Editing a minibinder against a PaaI family thioesterase

The target is a PaaI family thioesterase from Hyphomicrobiales: MNVQTDAVPAGFIELPFGAGENFLSLIGPLWCKRENNKLILGFRVEKRHCNIGGICHGGMLMTFADMQLGLGARFHAEEDFGFMPTVNMTADFLAPAALGAWVEGRTDLLRSTRNFIFCQGIITSNGAPAVRASGIMKSGGAPVSIKGLPNLRSLLK

The starting binder is: SKNYSKEELEAMMKELIRILRESKLSPEEREAVRNKLIQLMLRYQYMFGEEEFDKNEEFRRWAQ

Modelled complex:
Amino acid sequence: MNVQTDAVPAGFIELPFGAGENFLSLIGPLWCKRENNKLILGFRVEKRHCNIGGICHGGMLMTFADMQLGLGARFHAEEDFGFMPTVNMTADFLAPAALGAWVEGRTDLLRSTRNFIFCQGIITSNGAPAVRASGIMKSGGAPVSIKGLPNLRSLLK
Amino acid sequence: SKNYSKEELEAMMKELIRILRESKLSPEEREAVRNKLIQLMLRYQYMFGEEEFDKNEEFRRWAQ
């Protein structure tokens, strides 16, 4: 039996958000690991992620960046922000992410206030910078159910 | 993405905890089993919530 040679890099664990019928089931799987006490997300660029030019769609990279910044900020802050809707996100598309590339993200939590969370991140494709992103999310709002949000910090040791 | 029942996930998680506790595993085998267990626990918490996960002392203790 052939082992899949485009396997996910060592240490990555599949995120559960694609179970069910939602946007993440369409674009997933996404993967995660803990590295140097930071949350690293990743995915393999497949044809369904690509634009008509055959490279990863900018919208897919924006979706991935949104996931990375939100989950990463929550992971790094060691506090419960409740529901964290995105207020603003900007991205600089520095280089293409080719079909078959391994894409990873990292988050820097810059500041949290009572009402807002400020973060930034770099998205790499095969180790080279592909997107520079920044984000503002709302914090301190009324909590929504957290029943569907796994405790990544406690499980990714 | 396969749909496991709550009971199926619980049984799989319990078995992997038992394997980690009782089996002689190479470092590579131990890491693979551990990562599979974490993946199932993330899925369980996603599908059923952390409160439901914490009702099982074995799962809660392992996750501490």

All structures and binding outcomes here are model predictions, so experiments might show something different.

1. What happens when the binder takes F48Q in helix 2 and A63K in helix 4? It is predicted to bind far more weakly than the starting design, which remains the incumbent. Binder F48 has no steady target contact, and A63 only grazes target S154, L155 and K157, yet the variant cannot be placed reliably. Lost support within the binder or an awkward new charge could be responsible, but the edits cannot be separated.

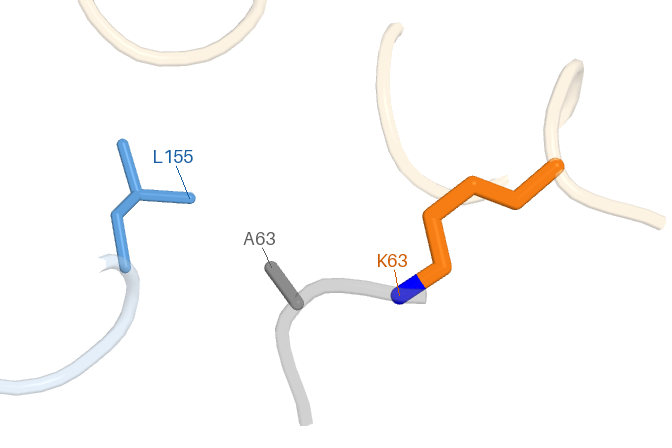
A63K beside target L155, with the old side chain gray, the new one orange and the target blue. Throughout, dashed lines are the polar contacts of just the one model drawn; a bond that most other predictions lack is treated as absent in the text.

2. How does F53Q, in helix 3, fare? Predicted binding is much weaker. Binder F53 only brushes target L155, so direct contact hardly explains why the pose becomes uncertain. The aromatic ring may help hold the binder's helices together in a way that polar glutamine cannot.

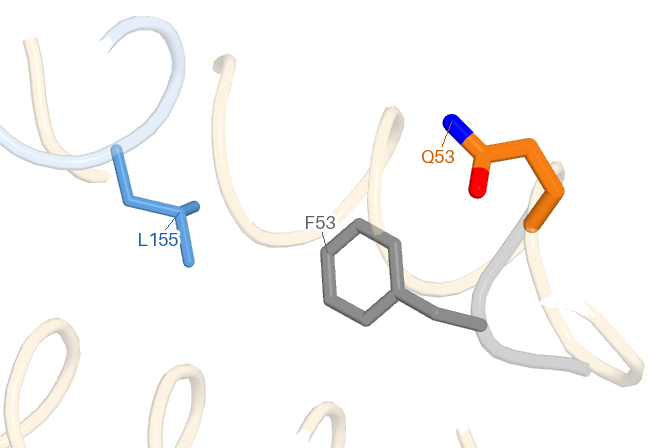
F53Q beside target L155.

3. What does L42T do in helix 2? The variant is predicted to bind far more weakly. Binder L42 rests against target P16, P150, L152 and L155, a nonpolar patch, whereas threonine yields no dependable pose. Being shorter and carrying a hydroxyl, it probably fills this greasy space poorly.

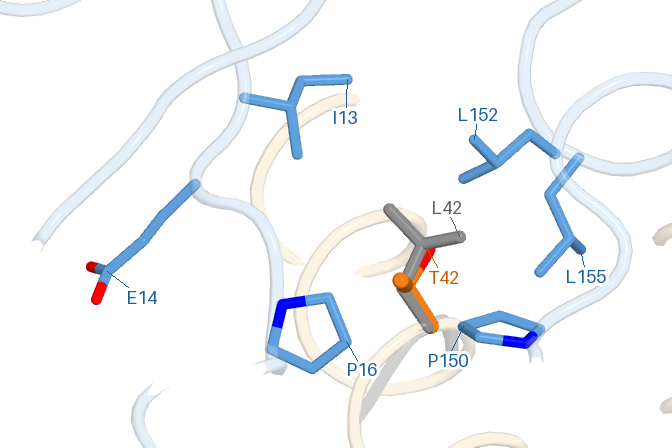
L42T among target P16, P150, L152 and L155.

4. And Y46L, one turn further along? This edit is predicted to make the design bind much more weakly. Binder Y46 lies against target P16, F17, A19, G148 and P150, and hydrogen-bonds to target N22 and the F17 backbone. Leucine has neither the broad ring nor the hydroxyl, which may be why no clear binding mode emerges.

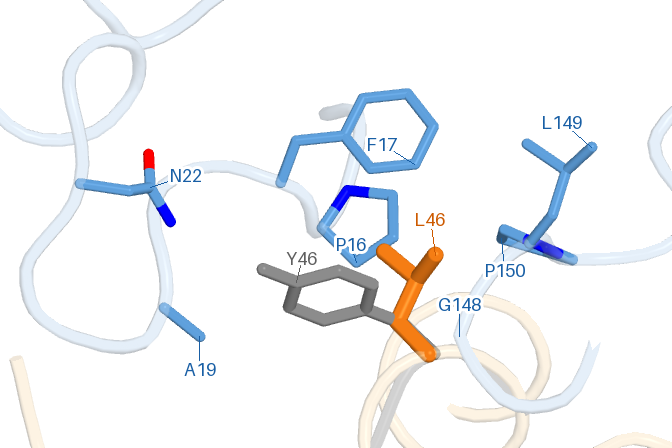
Y46L with target P16, F17, A19, N22, G148 and P150.

5. What comes of pairing N35S in helix 2 with E50K in helix 3? Predicted binding is about the same, and neither edit is kept. Serine preserves the asparagine's contact with target I13. Lysine still leans on target N151 but lacks the glutamate's hydrogen bond to it, suggesting that neither this bond nor the negative charge is essential.

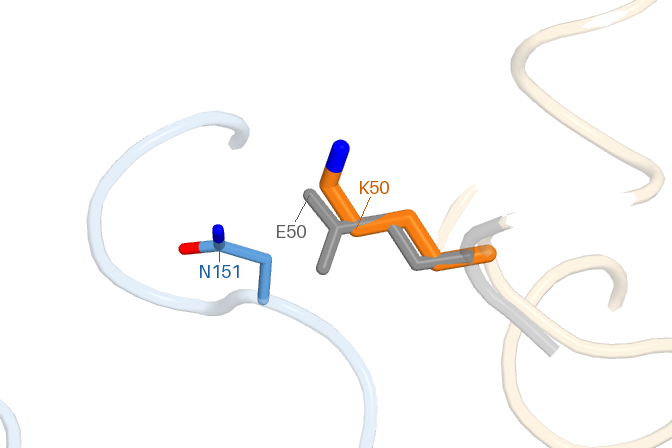
E50K next to target N151.

6. Does Q39E, in helix 2, change anything? Yes, the design is predicted to bind more tightly and becomes the incumbent. Binder Q39 touches target I13 and E14. Glutamate keeps the I13 contact but puts a negative charge near the equally negative E14, while binder Y46 loses its contact with target P150. Both changes would ordinarily look unfavorable, so the contacts do not explain the gain.

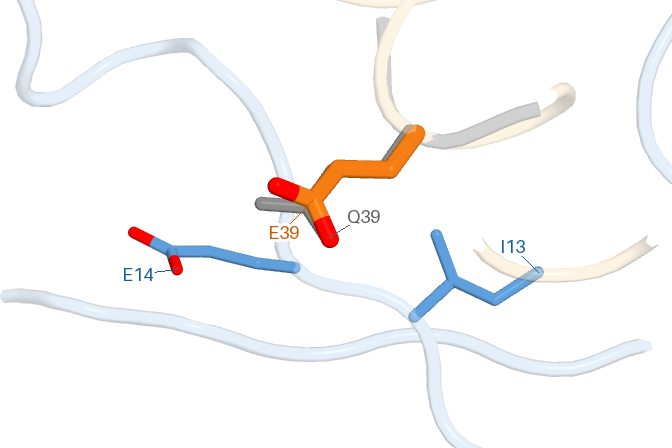
Q39E beside target I13 and E14.

7. With E39 carried forward, how does Q45L in helix 2 compare? It is predicted to bind far more weakly. In the incumbent, Q45 touches target P150 and L155 and hydrogen-bonds to the backbone of target N151. Leucine's side chain cannot make that bond, and the variant's uncertain placement suggests that the amide helps position the helix.

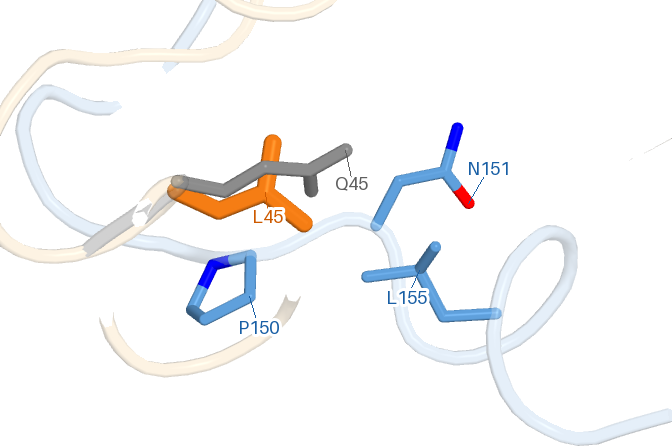
Q45L near target P150, N151 and L155.

8. What about Q64E, in the loop that ends the binder? The variant is predicted to bind about as tightly as the incumbent, which stays. Either residue hydrogen-bonds to target K157 through its own backbone, plausibly making the side chain less important. Binder E39 also picks up contact with target E14, without evident benefit.

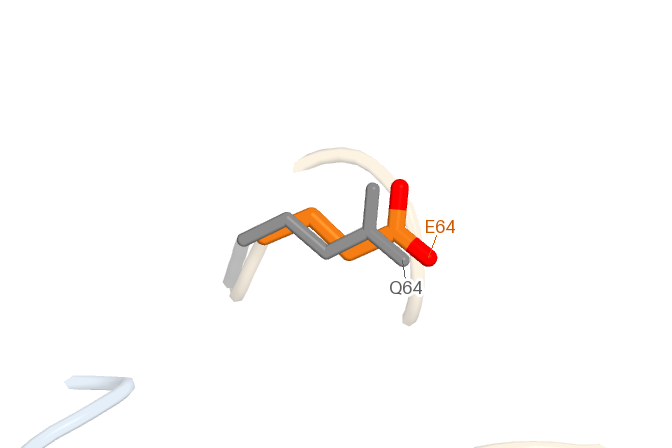
Q64E, with no target residue close enough to be drawn.

9. How does the binder respond to L42Q? It is predicted to bind much more weakly. Leucine's fit against target P16, P150, L152 and L155 gives way to an unresolved pose. Glutamine is longer than threonine yet also fares badly, pointing to polarity, beyond reach alone, as the likely problem.

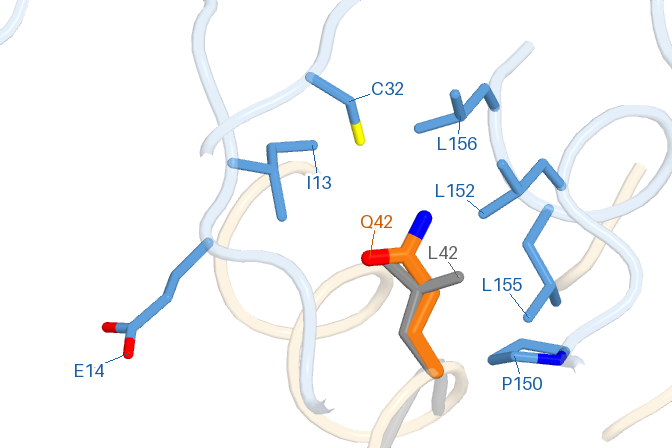
L42Q among target I13, C32, P150, L152 and L155.

10. What does Y46L do now that the binder carries E39? Modelled binding is again far weaker, with no trustworthy pose. The incumbent's tyrosine meets target P16, F17, A19 and G148 and retains its hydrogen bonds to N22 and the F17 backbone. The same loss in both backgrounds strengthens the inference that it is an anchor.

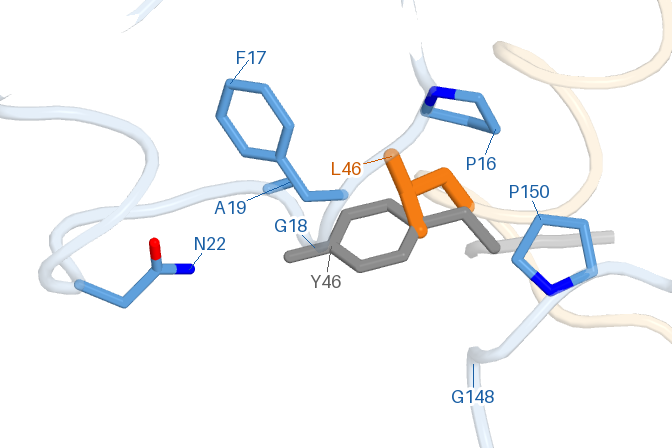
Y46L beside target P16, F17, A19, N22 and G148.

11. What follows from R43E, a charge reversal in helix 2? The design is predicted to bind far more weakly. Binder R43 rests on target P16, and the glutamate variant has no convincing placement. Arginine's longer hydrocarbon stretch may cover the proline better, although that contact with an uncharged residue does not fully explain so large a loss.

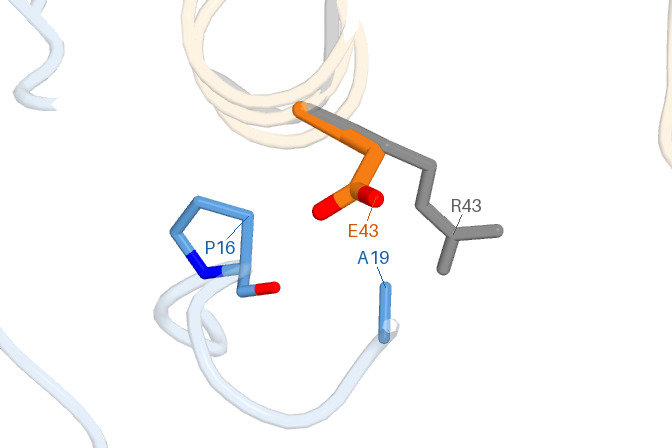
R43E near target P16 and A19.

12. Does N35L make a difference? Predicted binding is essentially unchanged, so the incumbent keeps N35. Leucine maintains the contact with target I13 and also reaches target G11. Together with the earlier serine variant, this suggests a tolerant position where extra contact adds little.

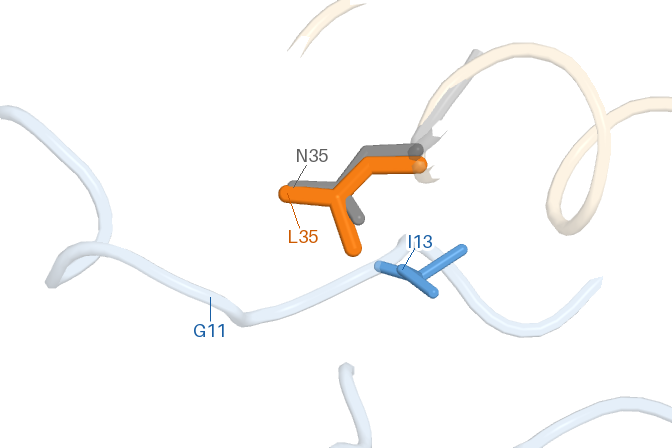
N35L beside target G11 and I13.

13. How do R43L and Q45F fare together? The pair is predicted to make the design bind much more weakly. Binder R43 normally meets target P16, while Q45 meets target P150 and L155 and bonds to the N151 backbone. The nonpolar replacements leave the pose in doubt. Like leucine in trial 7, phenylalanine cannot supply that bond, but either edit could account for the loss.

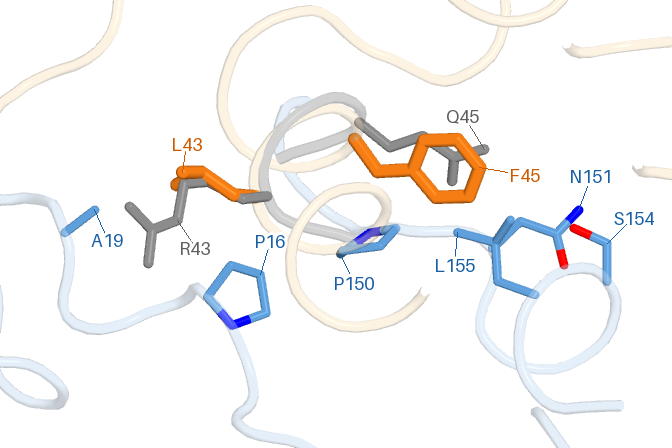
Q45F and R43L with target P16, A19, P150, N151 and L155.

14. What is the effect of R34L, earlier in helix 2? Far weaker binding is predicted. In the incumbent, R34 hydrogen-bonds to the backbone of target K157. Leucine is shorter and has no side-chain donor, so the absence of a reliable pose may reflect the loss of a tether to the target's final residue.

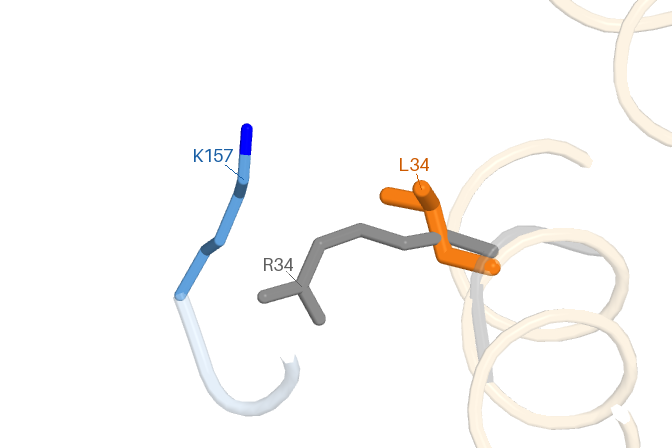
R34L next to target K157.

15. What if I38N and Y46F arrive together in helix 2? The variant is predicted to bind much more weakly. Binder I38 sits against target I13 and L155, nonpolar partners that probably suit asparagine poorly. Phenylalanine keeps binder Y46's ring but lacks the hydroxyl for bonding to target N22 and the F17 backbone. The pose becomes unclear, and this trial cannot tell us what the hydroxyl alone is worth.

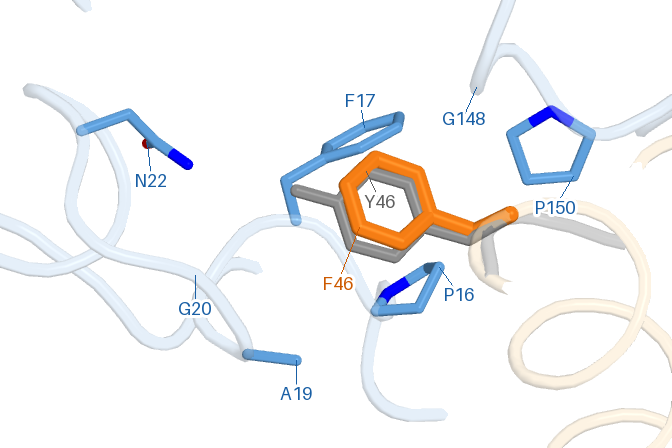
Y46F with target P16, F17, A19, N22 and G148.

16. How does I38R perform as a single edit? The design is predicted to bind far more weakly. Isoleucine's contacts with target I13 and L155 give way to an uncertain placement. A long, charged arginine is presumably a poor match for these hydrocarbon side chains, and here the loss can be traced to binder position 38 itself.

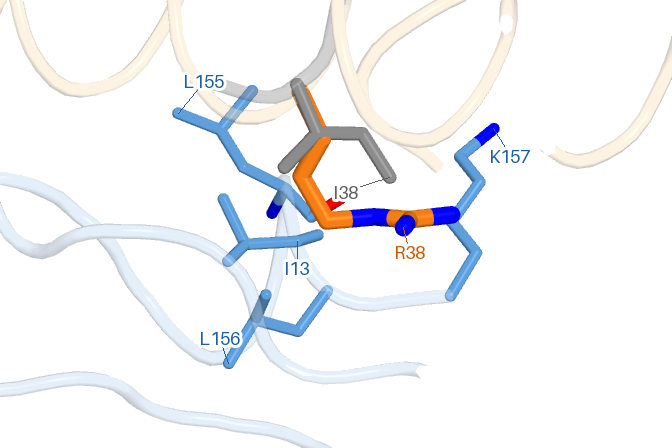
I38R near target I13, L155, L156 and K157.

17. What results from L42M combined with E50I? This variant is predicted to bind more tightly and becomes the incumbent. Methionine keeps leucine's contacts with target P16, P150, L152 and L155 and extends to I13 and C32. Isoleucine still touches target N151, though without the glutamate's hydrogen bond. Flexible, nonpolar methionine may fill its patch more completely, but neither edit is tested alone, so the gain belongs to the pair.

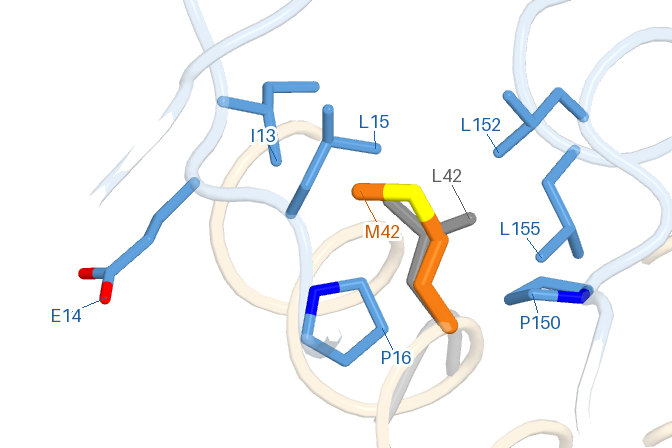
L42M among target I13, P16, P150, L152 and L155.

The best design overall carries Q39E, L42M and E50I. It has a confidently modelled interface and is predicted to bind far more tightly than the start.

Its sequence is: SKNYSKEELEAMMKELIRILRESKLSPEEREAVRNKLIELMMRYQYMFGIEEFDKNEEFRRWAQ

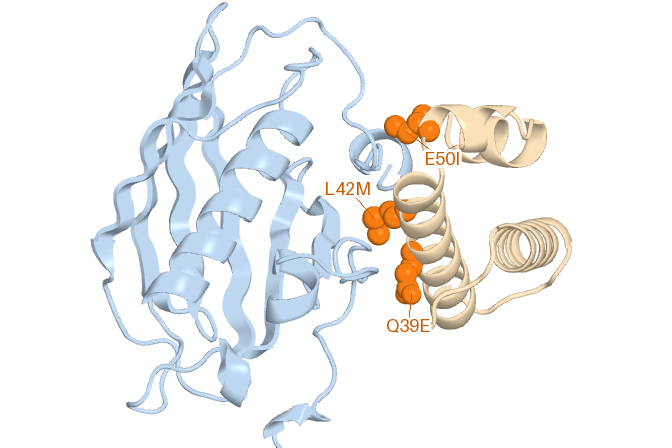
The whole final complex, with the target pale blue, the binder pale orange and the side chains of Q39E, L42M and E50I as orange spheres.

What does this target want from a binder? The predictions favor an interface carried by helix 2, with nonpolar side chains at its center: isoleucine at binder position 38 against target I13 and L155, and leucine or methionine at 42 against target P16, P150, L152 and L155. Around these they favor hydrogen-bonding side chains, with binder R34 reaching the target's K157 backbone, binder Q45 its N151 backbone, and the aromatic binder Y46 its N22 and F17 backbone. They also prefer arginine at binder position 43 and, for unclear reasons, glutamate at 39.

Binder positions 35, 50 and 64 appear more forgiving. The predictions argue against polar or charged residues at 38 and 42, leucine at 34, 45 or 46, and a reversed charge at 43. They also favor keeping binder F53, a reminder that a residue with little target contact can still matter.